# Fitting a helical minibinder to a bacterial MarR-type protein

A surface that mixes hydrophobic side chains, charged groups and exposed backbone poses a chemical problem: a binder must cover the nonpolar parts while compensating any polar group it takes away from water. The target here, a bacterial HTH marR-type domain-containing protein, presented such a surface to a 66-residue minibinder. Nothing was measured in a laboratory; all structures and outcomes were computed.

Target sequence: MKEMTIDYTLRATWQSVARMYNEEAKGFGSTMAVGFTLLSIDPKTGTPSTALGPKMGMEATSLSRILKSMEEKGLIERKPNPKDGRGVLIHLTEFGLEKRNDSKNAVFNFNDKVKANVTEEQLNNFFEVMDTINRLISEKNITIKESTTN

Starting binder sequence: DMFSELMRAIAEAYEEAGGDPDEAWRRSYDAARRFNRRVLREGGGDDSPPAQLAQLFMFILAVERN

This is the structural model for those sequences.
């Protein structure tokens, strides 16, 4: 069995976390992308649909599909944008606000579960190692291996 | 690979922030946002593994500030 490397472990673990969030979102009849969209909309004033794509780094076509699905599920509503006659404001419904909070709680719950299963010292050491890795990469003091080996 | 590329962009954002946590947040978010947009422009799709990684990062950052 070859040795696991730091970069292989980071990639595998992050991908597992991403799959977990997507599976939890499916339990709500949703996706992680929907949760991200819910968090990107201002809960009090709404957000212009034309500002949402750039804010999220998404193309208008992909975002339009997501927003249509969210509207069909009752998470958002569209209102005319008084400052842009051809645009709309995307507002969260009461149900959308509820699901926005559920999305935040999924992150809190994951973090709480991990913290309950490690020592404080283990967690502190983990973050120190992550900080060291990020610093070395930023300073270009390390040759990055292109594949996991060992 | 795409994970290493995203992590480098985030690390550079942290260093450019010079220890200011608000600037680190903003620069890190922008790095992930630009990465996500590039993946989509290159035909990766919003459900592709690289796009999901960037969106997860932005999602977690958004939870932190909300």
């Amino acid at each position: 069995m070859k040795e696991m490397t730091i970069d292989y472990t980071l990639r595998a673990t992050w991908q597992s976390v991403a799959r977990m969030y997507n599976e939890e979102a499916k339990g709500f009849g949703s996706t992680m992308a929907v949760g991200f969209t819910l968090l990107s909309i201002d809960p009090k004033t709404g957000t212009p649909s034309t500002a949402l794509g750039p804010k999220m780094g998404m193309e208008a076509t992909s975002l339009s599909r997501i927003l249509k699905s969210m509207e069909e599920k009752g998470l958002i509503e569209r209102k005319p944008n008084p400052k842009d006659g051809r645009g709309v404001l995307i507002h969260l419904t009461e149900f959308g606000l509820e699901k926005r909070n559920d999305s935040k709680n999924a992150v809190f719950n994951f973090n709480d579960k991990v913290k309950a299963n490690v020592t404080e010292e283990q967690l502190n050491n983990f973050f120190e190692v992550m900080d060291t890795i990020n610093r070395l990469i930023s300073e270009k003091n390390i040759t990055i291996k292109e594949s996991t080996t060992n | 690979d795409m994970f290493s590329e995203l992590m480098r962009a985030i690390a550079e954002a942290y260093e450019e922030a010079g220890g200011d946590p608000d600037e680190a947040w903003r620069r890190s978010y922008d790095a992930a946002r630009r990465f996500n947009r590039r993946v989509l422009r290159e035909g990766g799709g919003d459900d592709s593994p690289p796009a999901q990684l960037a969106q997860l990062f932005m999602f977690i950052l958004a939870v932190e500030r909300n």

Each mutant was made from, and compared with, the best design up to that point, called the working design.

## Helix 3 and the flanking contacts

Against the starting design, the A62L mutant won on predicted affinity. In binder helix 3, Ala62 had touched target Leu39, whereas leucine reached target Phe36 as well. The added hydrophobic contact apparently outweighed the loss of a hydrogen bond from binder Asn66 to target Arg100. The edit was carried forward.

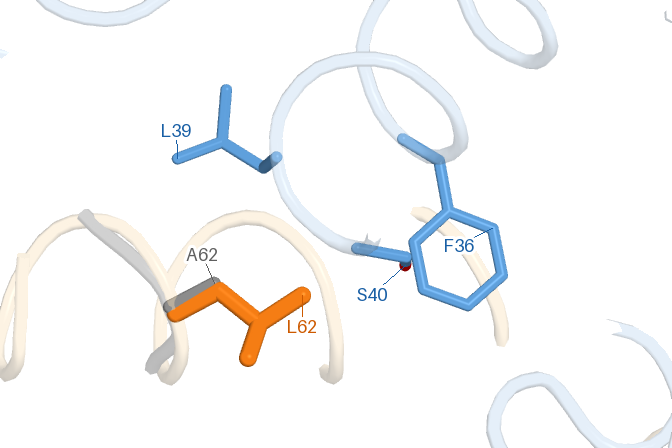
A62L beside target Phe36, Leu39 and Ser40, with the old side chain gray, the new one orange and target residues blue. These views use one predicted model apiece and draw its polar contacts as dashes; only those that persist from model to model count as bonds in the text.

The combined effect of R33Y and N66I was to reduce predicted binding. In binder helix 2, Tyr33 kept arginine's hydrogen bond to the backbone of target Pro54. At the binder's C terminus, Ile66 lost a backbone hydrogen bond to target Lys104, while elsewhere binder Asp46 came close to the like charge of target Glu59. Either change could have been costly, and neither edit was kept.

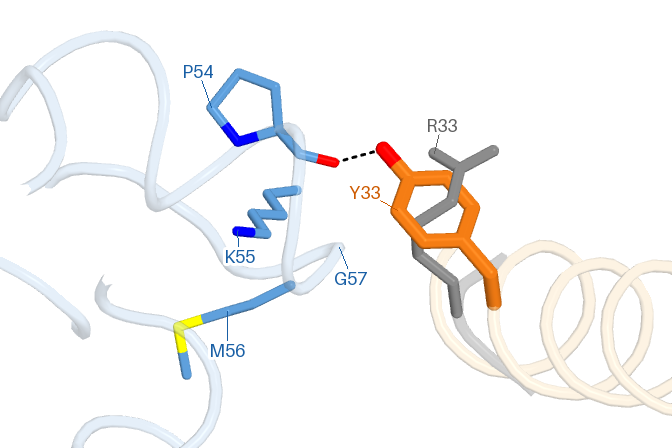
R33Y beside target Pro54, Lys55, Met56 and Gly57.

The form carrying F59S and L62V performed worse than the working design in the prediction. Binder Phe59 had nestled among target Met32, Gly35, Phe36, Leu39, Ser103 and Val107, a pocket that serine only grazed. Binder Val62 retained target Leu39 but fell short of Phe36. Shrinking both side chains probably left this hydrophobic surface underfilled.

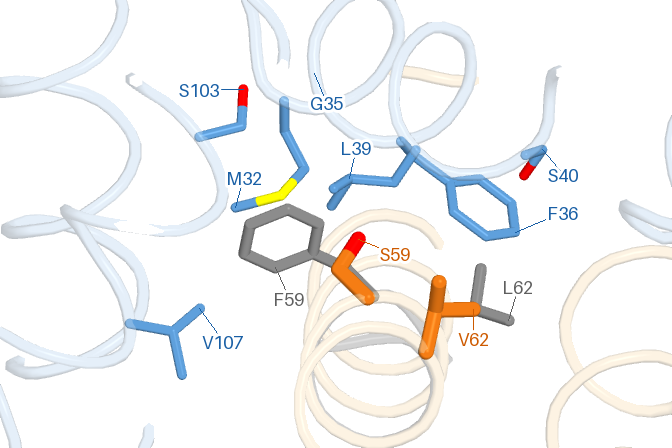
F59S and L62V with target Met32, Phe36, Leu39 and Val107.

Modeling suggested that, upon F3Q and Y29M, the binder lost affinity. In binder helix 1, Phe3 had rested against target Leu10, Arg11 and Trp14, whereas glutamine made only glancing contacts. In helix 2, methionine could not replace the hydrogen bond from binder Tyr29 to the backbone of target Lys55. The costs of the two losses could not be separated.

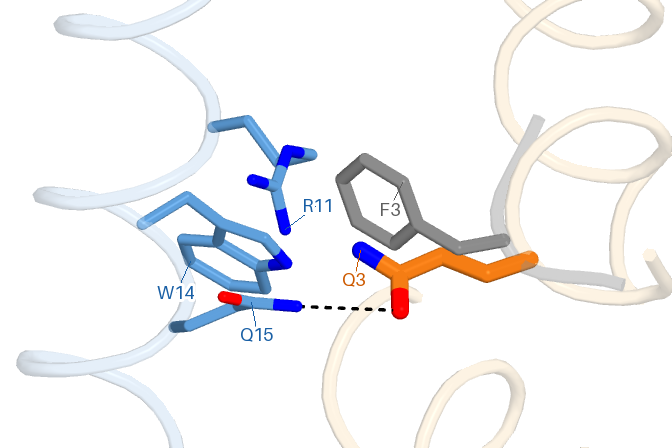
F3Q near target Arg11, Trp14 and Gln15, with the old binder laid onto the new pose.

Introducing N36L and Q55M raised the binder's predicted affinity. Binder Leu36, in helix 2, gave up asparagine's hydrogen bonds to the backbone of target Met56 and Gly57 and made only light contacts. Binder Met55, in helix 3, kept glutamine's contact with target Phe36 and added Ala33. Nonpolar side chains seemed to suit this region, although neither edit could be credited alone. Both entered the working design.

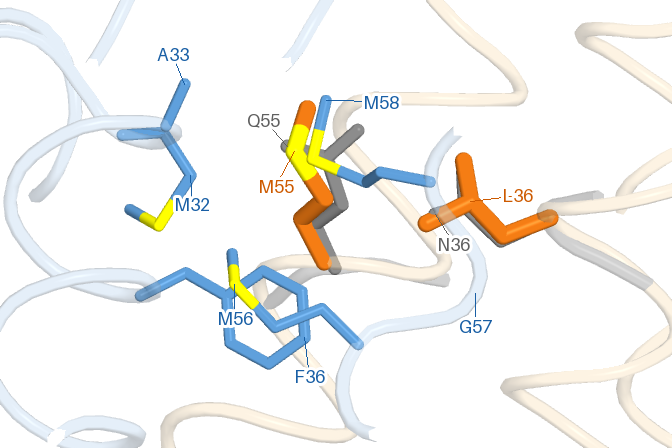
N36L and Q55M with target Ala33, Phe36, Met56 and Gly57.

The mutant combining R37E and F59R lost to the working design on predicted affinity. Binder Glu37, in helix 2, settled against target Gly57, which arginine had only brushed. Binder Arg59 stayed at the hydrophobic pocket but no longer reached target Ser103 or Val107, and binder Arg33 lost its hydrogen bonds to the target backbone. Placing a charge among nonpolar residues was a plausible cause.

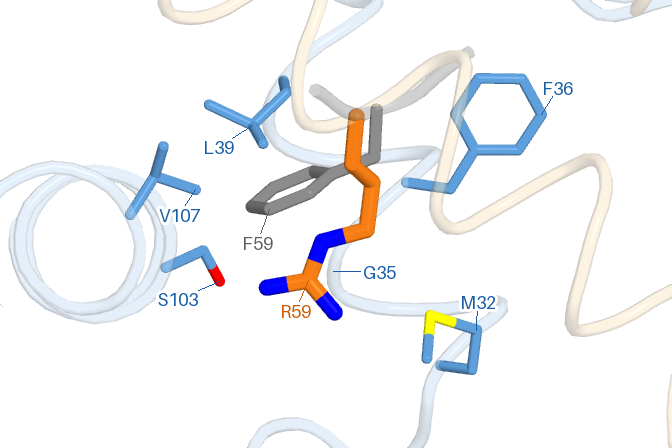
F59R among target Met32, Phe36, Leu39, Ser103 and Val107.

## The rim of the interface

E12Y essentially left predicted binding as it was. Neither glutamate nor tyrosine at this helix 1 position held a lasting contact with the target, so the ring presumably had nothing to bury against. The binder kept Glu12.

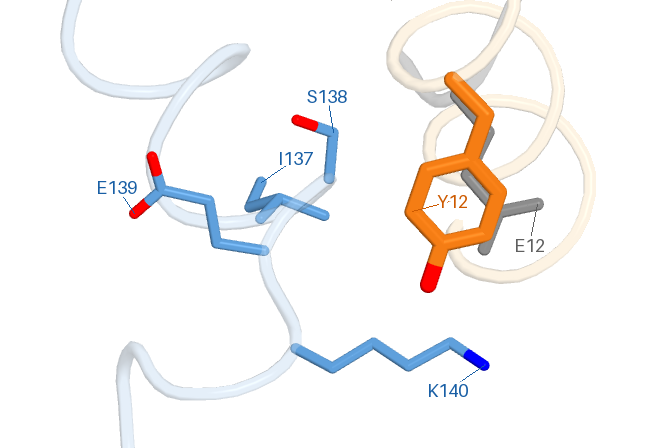
E12Y with target Ile137, Ser138, Glu139 and Lys140.

The D46N form was predicted to perform on a par with the working design. Asp46, in a binder loop, had formed a salt bridge with target Arg65, whereas asparagine only skimmed target Met58, Ser62 and Ile66. The bridge therefore seemed to contribute little, as is common when water competes for both charges. The edit was not adopted.

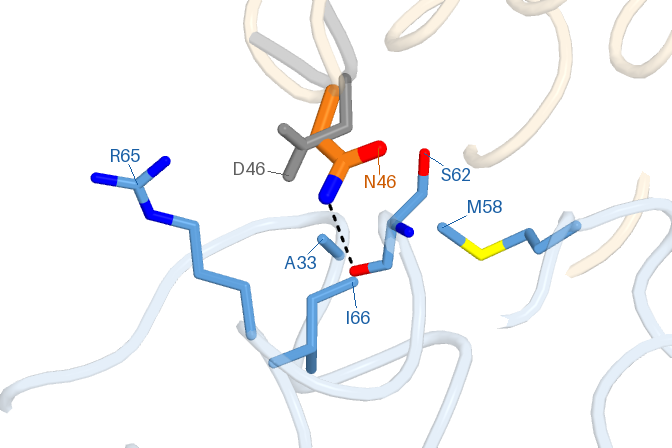
D46N near target Met58, Ser62, Arg65 and Ile66.

Modeling indicated that the binder retained its affinity upon A11S. Neither alanine nor serine at this helix 1 position engaged the target consistently, which probably made the added hydroxyl immaterial. The working design was unchanged.

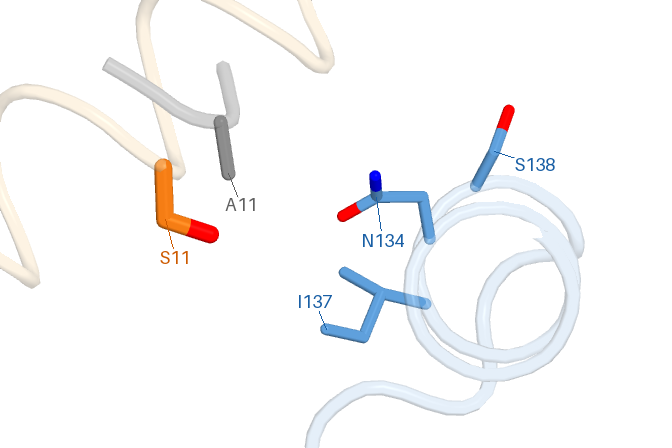
A11S with target Asn134, Ile137 and Ser138.

Introducing L62M and N66W lowered predicted affinity. Binder Met62 touched target Phe36 and Leu39, as leucine had. Binder Trp66 exchanged a backbone hydrogen bond to target Lys104 for packing against Arg100, Lys104 and Phe108, while binder Val63 lost contact with target Leu39. These mixed changes did not clearly explain the decline.

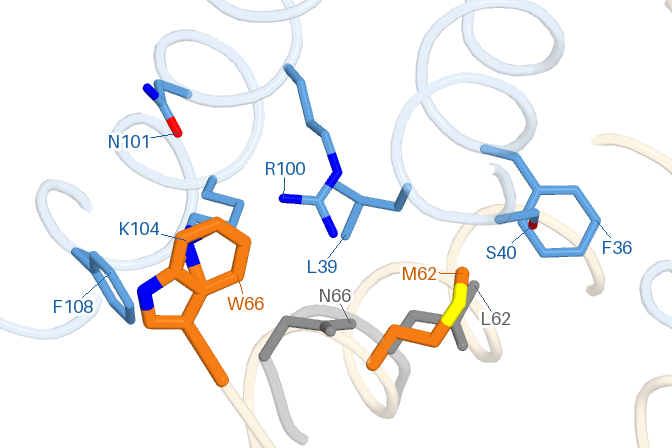
L62M and N66W with target Phe36, Leu39, Arg100, Lys104 and Phe108.

## The target's Gly57 loop and nearby helices

Against the working design, the mutant with R33Q and L36N lost on computed affinity. Binder Gln33 preserved the hydrogen bonds to the backbone of target Pro54 and Lys55, but lay against Lys55 instead of Met56 and Gly57. Binder Asn36 recovered its original bonds to the target backbone. Extra hydrogen bonds thus did not ensure a gain, perhaps because they failed to repay the cost of shedding water.

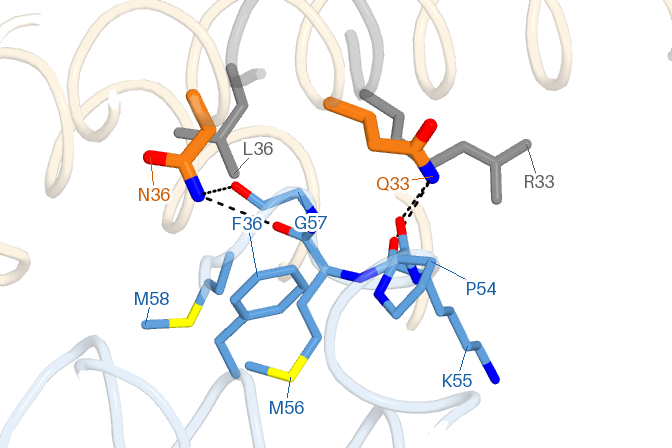
R33Q and L36N along target Pro54 to Met58, with target Phe36.

R37N had essentially no effect on predicted binding and was not kept. Where binder Arg37 had made faint contact, asparagine hydrogen-bonded to the backbone of target Gly57. However, binder Arg33 lost its bonds to target Pro54 and Lys55, so gain and loss may have cancelled.

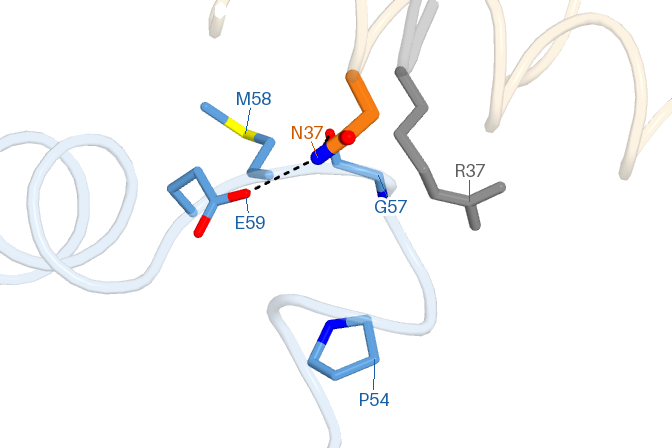
R37N beside target Pro54, Gly57, Met58 and Glu59.

The L53M form performed about as well as the working design in the prediction. Leucine and methionine at this helix 3 position both lay against target Trp14, suggesting that either nonpolar side chain could cover the ring. The binder retained Leu53.

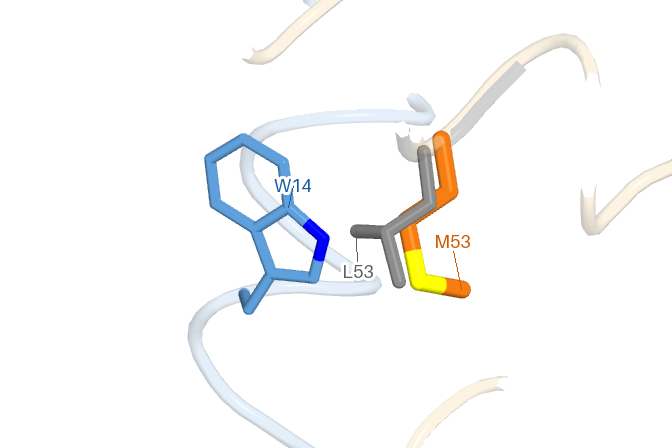
L53M beside target Trp14.

Modeling suggested that M55V cost the binder affinity. Binder Met55 had spanned target Ala33 and Phe36, but valine reached only Phe36, and binder Arg33 lost its bond to the backbone of target Lys55. Valine was probably too short, and its branching close to the backbone may also have suited the helix less well.

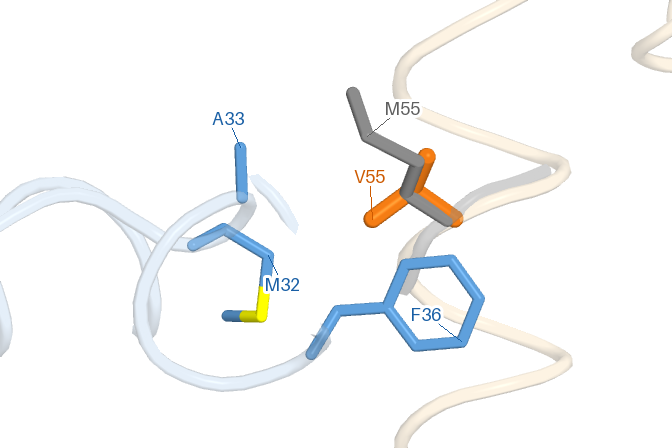
M55V with target Met32, Ala33 and Phe36.

Introducing Y29H and R33D sharply lowered predicted affinity. Binder Tyr29 and Arg33 had both hydrogen-bonded to the target backbone, at Lys55 and, for arginine, also Pro54. The mutant could not be placed reliably on the target, so its contacts were unknown. One possibility was that aspartate, negatively charged and unable to donate such bonds, was a poor partner for backbone carbonyls, while histidine lacked tyrosine's reach.

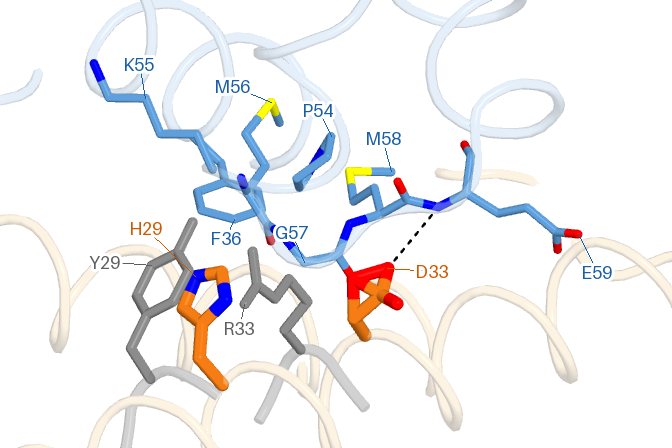
Y29H and R33D with target Phe36 and the target segment from Pro54 to Glu59.

The mutant with R33L and F59M tied with the working design on predicted affinity. Binder Leu33 lost arginine's hydrogen bonds but still lay against target Met56 and Gly57, and binder Arg37 took over the bond to target Pro54. Binder Met59 occupied much the same pocket as phenylalanine, adding target Phe28 and Phe36 while losing Ser103. Both edits appeared tolerable, though one might have offset the other, and neither was adopted.

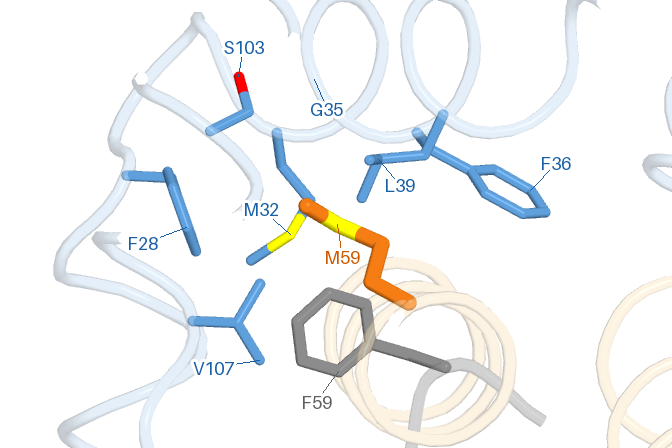
F59M among target Phe28, Met32, Phe36, Leu39 and Val107.

Together, D46L and Q52N boosted predicted binding. Binder Leu46 traded the salt bridge with target Arg65 for hydrophobic contact with target Met58 and Ile66, and binder Leu36 also closed onto that methionine. In helix 3, binder Asn52 hydrogen-bonded to target Asn22 and rested against Met32, both of which glutamine had scarcely reached. Either improvement in fit could have driven the gain, and both edits were carried forward.

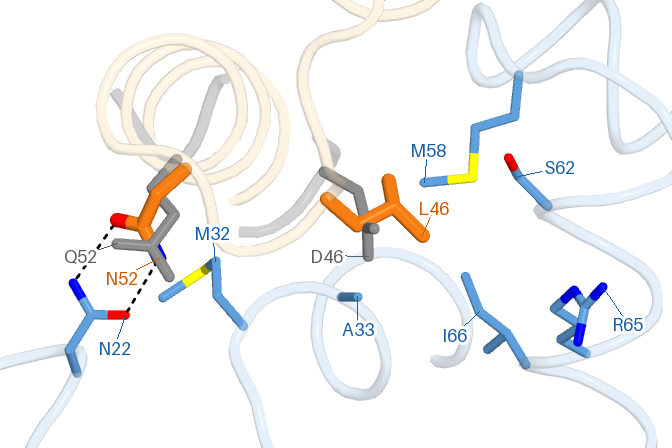
D46L and Q52N with target Asn22, Met32, Met58, Arg65 and Ile66.

The Y29L form was predicted to perform worse than the working design. Leucine lost the hydrogen bond from binder Tyr29 to the backbone of target Lys55 and found no stable contact in its place. Made alone, this edit suggested that tyrosine's reach and hydroxyl mattered, consistent with the earlier pairs that put methionine or histidine here.

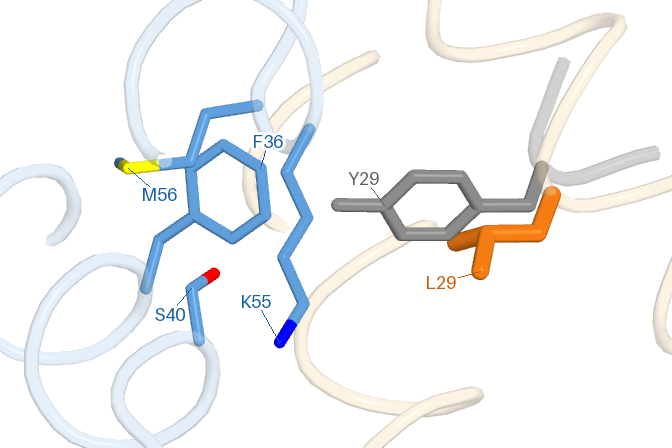
Y29L near target Phe36, Ser40, Lys55 and Met56.

## The whole interface

The best design carried N36L, D46L, Q52N, Q55M and A62L. It was predicted to bind far better than the starting binder, and its interface was modeled with confidence.

Final binder sequence: DMFSELMRAIAEAYEEAGGDPDEAWRRSYDAARRFLRRVLREGGGLDSPPANLAMLFMFILLVERN

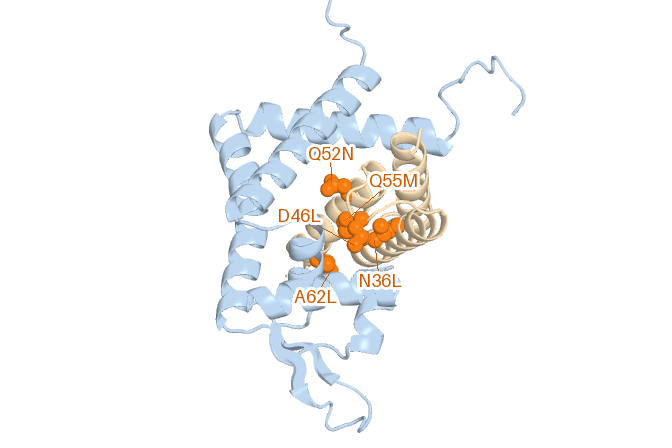
The final complex, with the target pale blue, the binder pale orange and side chains that differ from the start as orange spheres.

The predictions favored a hydrophobic face on binder helix 3. It had a large nonpolar residue at position 59 (phenylalanine, or possibly methionine), Leu62 against target Phe36 and Leu39, and a long Met55 reaching target Ala33. Binder Leu53, Leu56 and Ile60 covered target Trp14, and binder Val63 met target Val107 and Phe108, although of these four positions only 53 was varied.

Around this core, the favored design placed binder Leu36 and Leu46 against target Met58, binder Phe3 against target Trp14, and binder Asn52 within bonding distance of target Asn22; support for each came from paired edits. Binder Tyr29 supplied the best-supported polar contact, while the hydrogen bonds of binder Arg33 appeared replaceable in at least one setting.

The predictions argued against replacing binder Tyr29 or shortening binder Met55 to valine. Less directly, they disfavored serine or arginine at binder position 59, aspartate at 33, and bulky hydrophobic residues at 66. Edits at binder positions 11 and 12, which lacked steady contact with the target, brought no predicted benefit.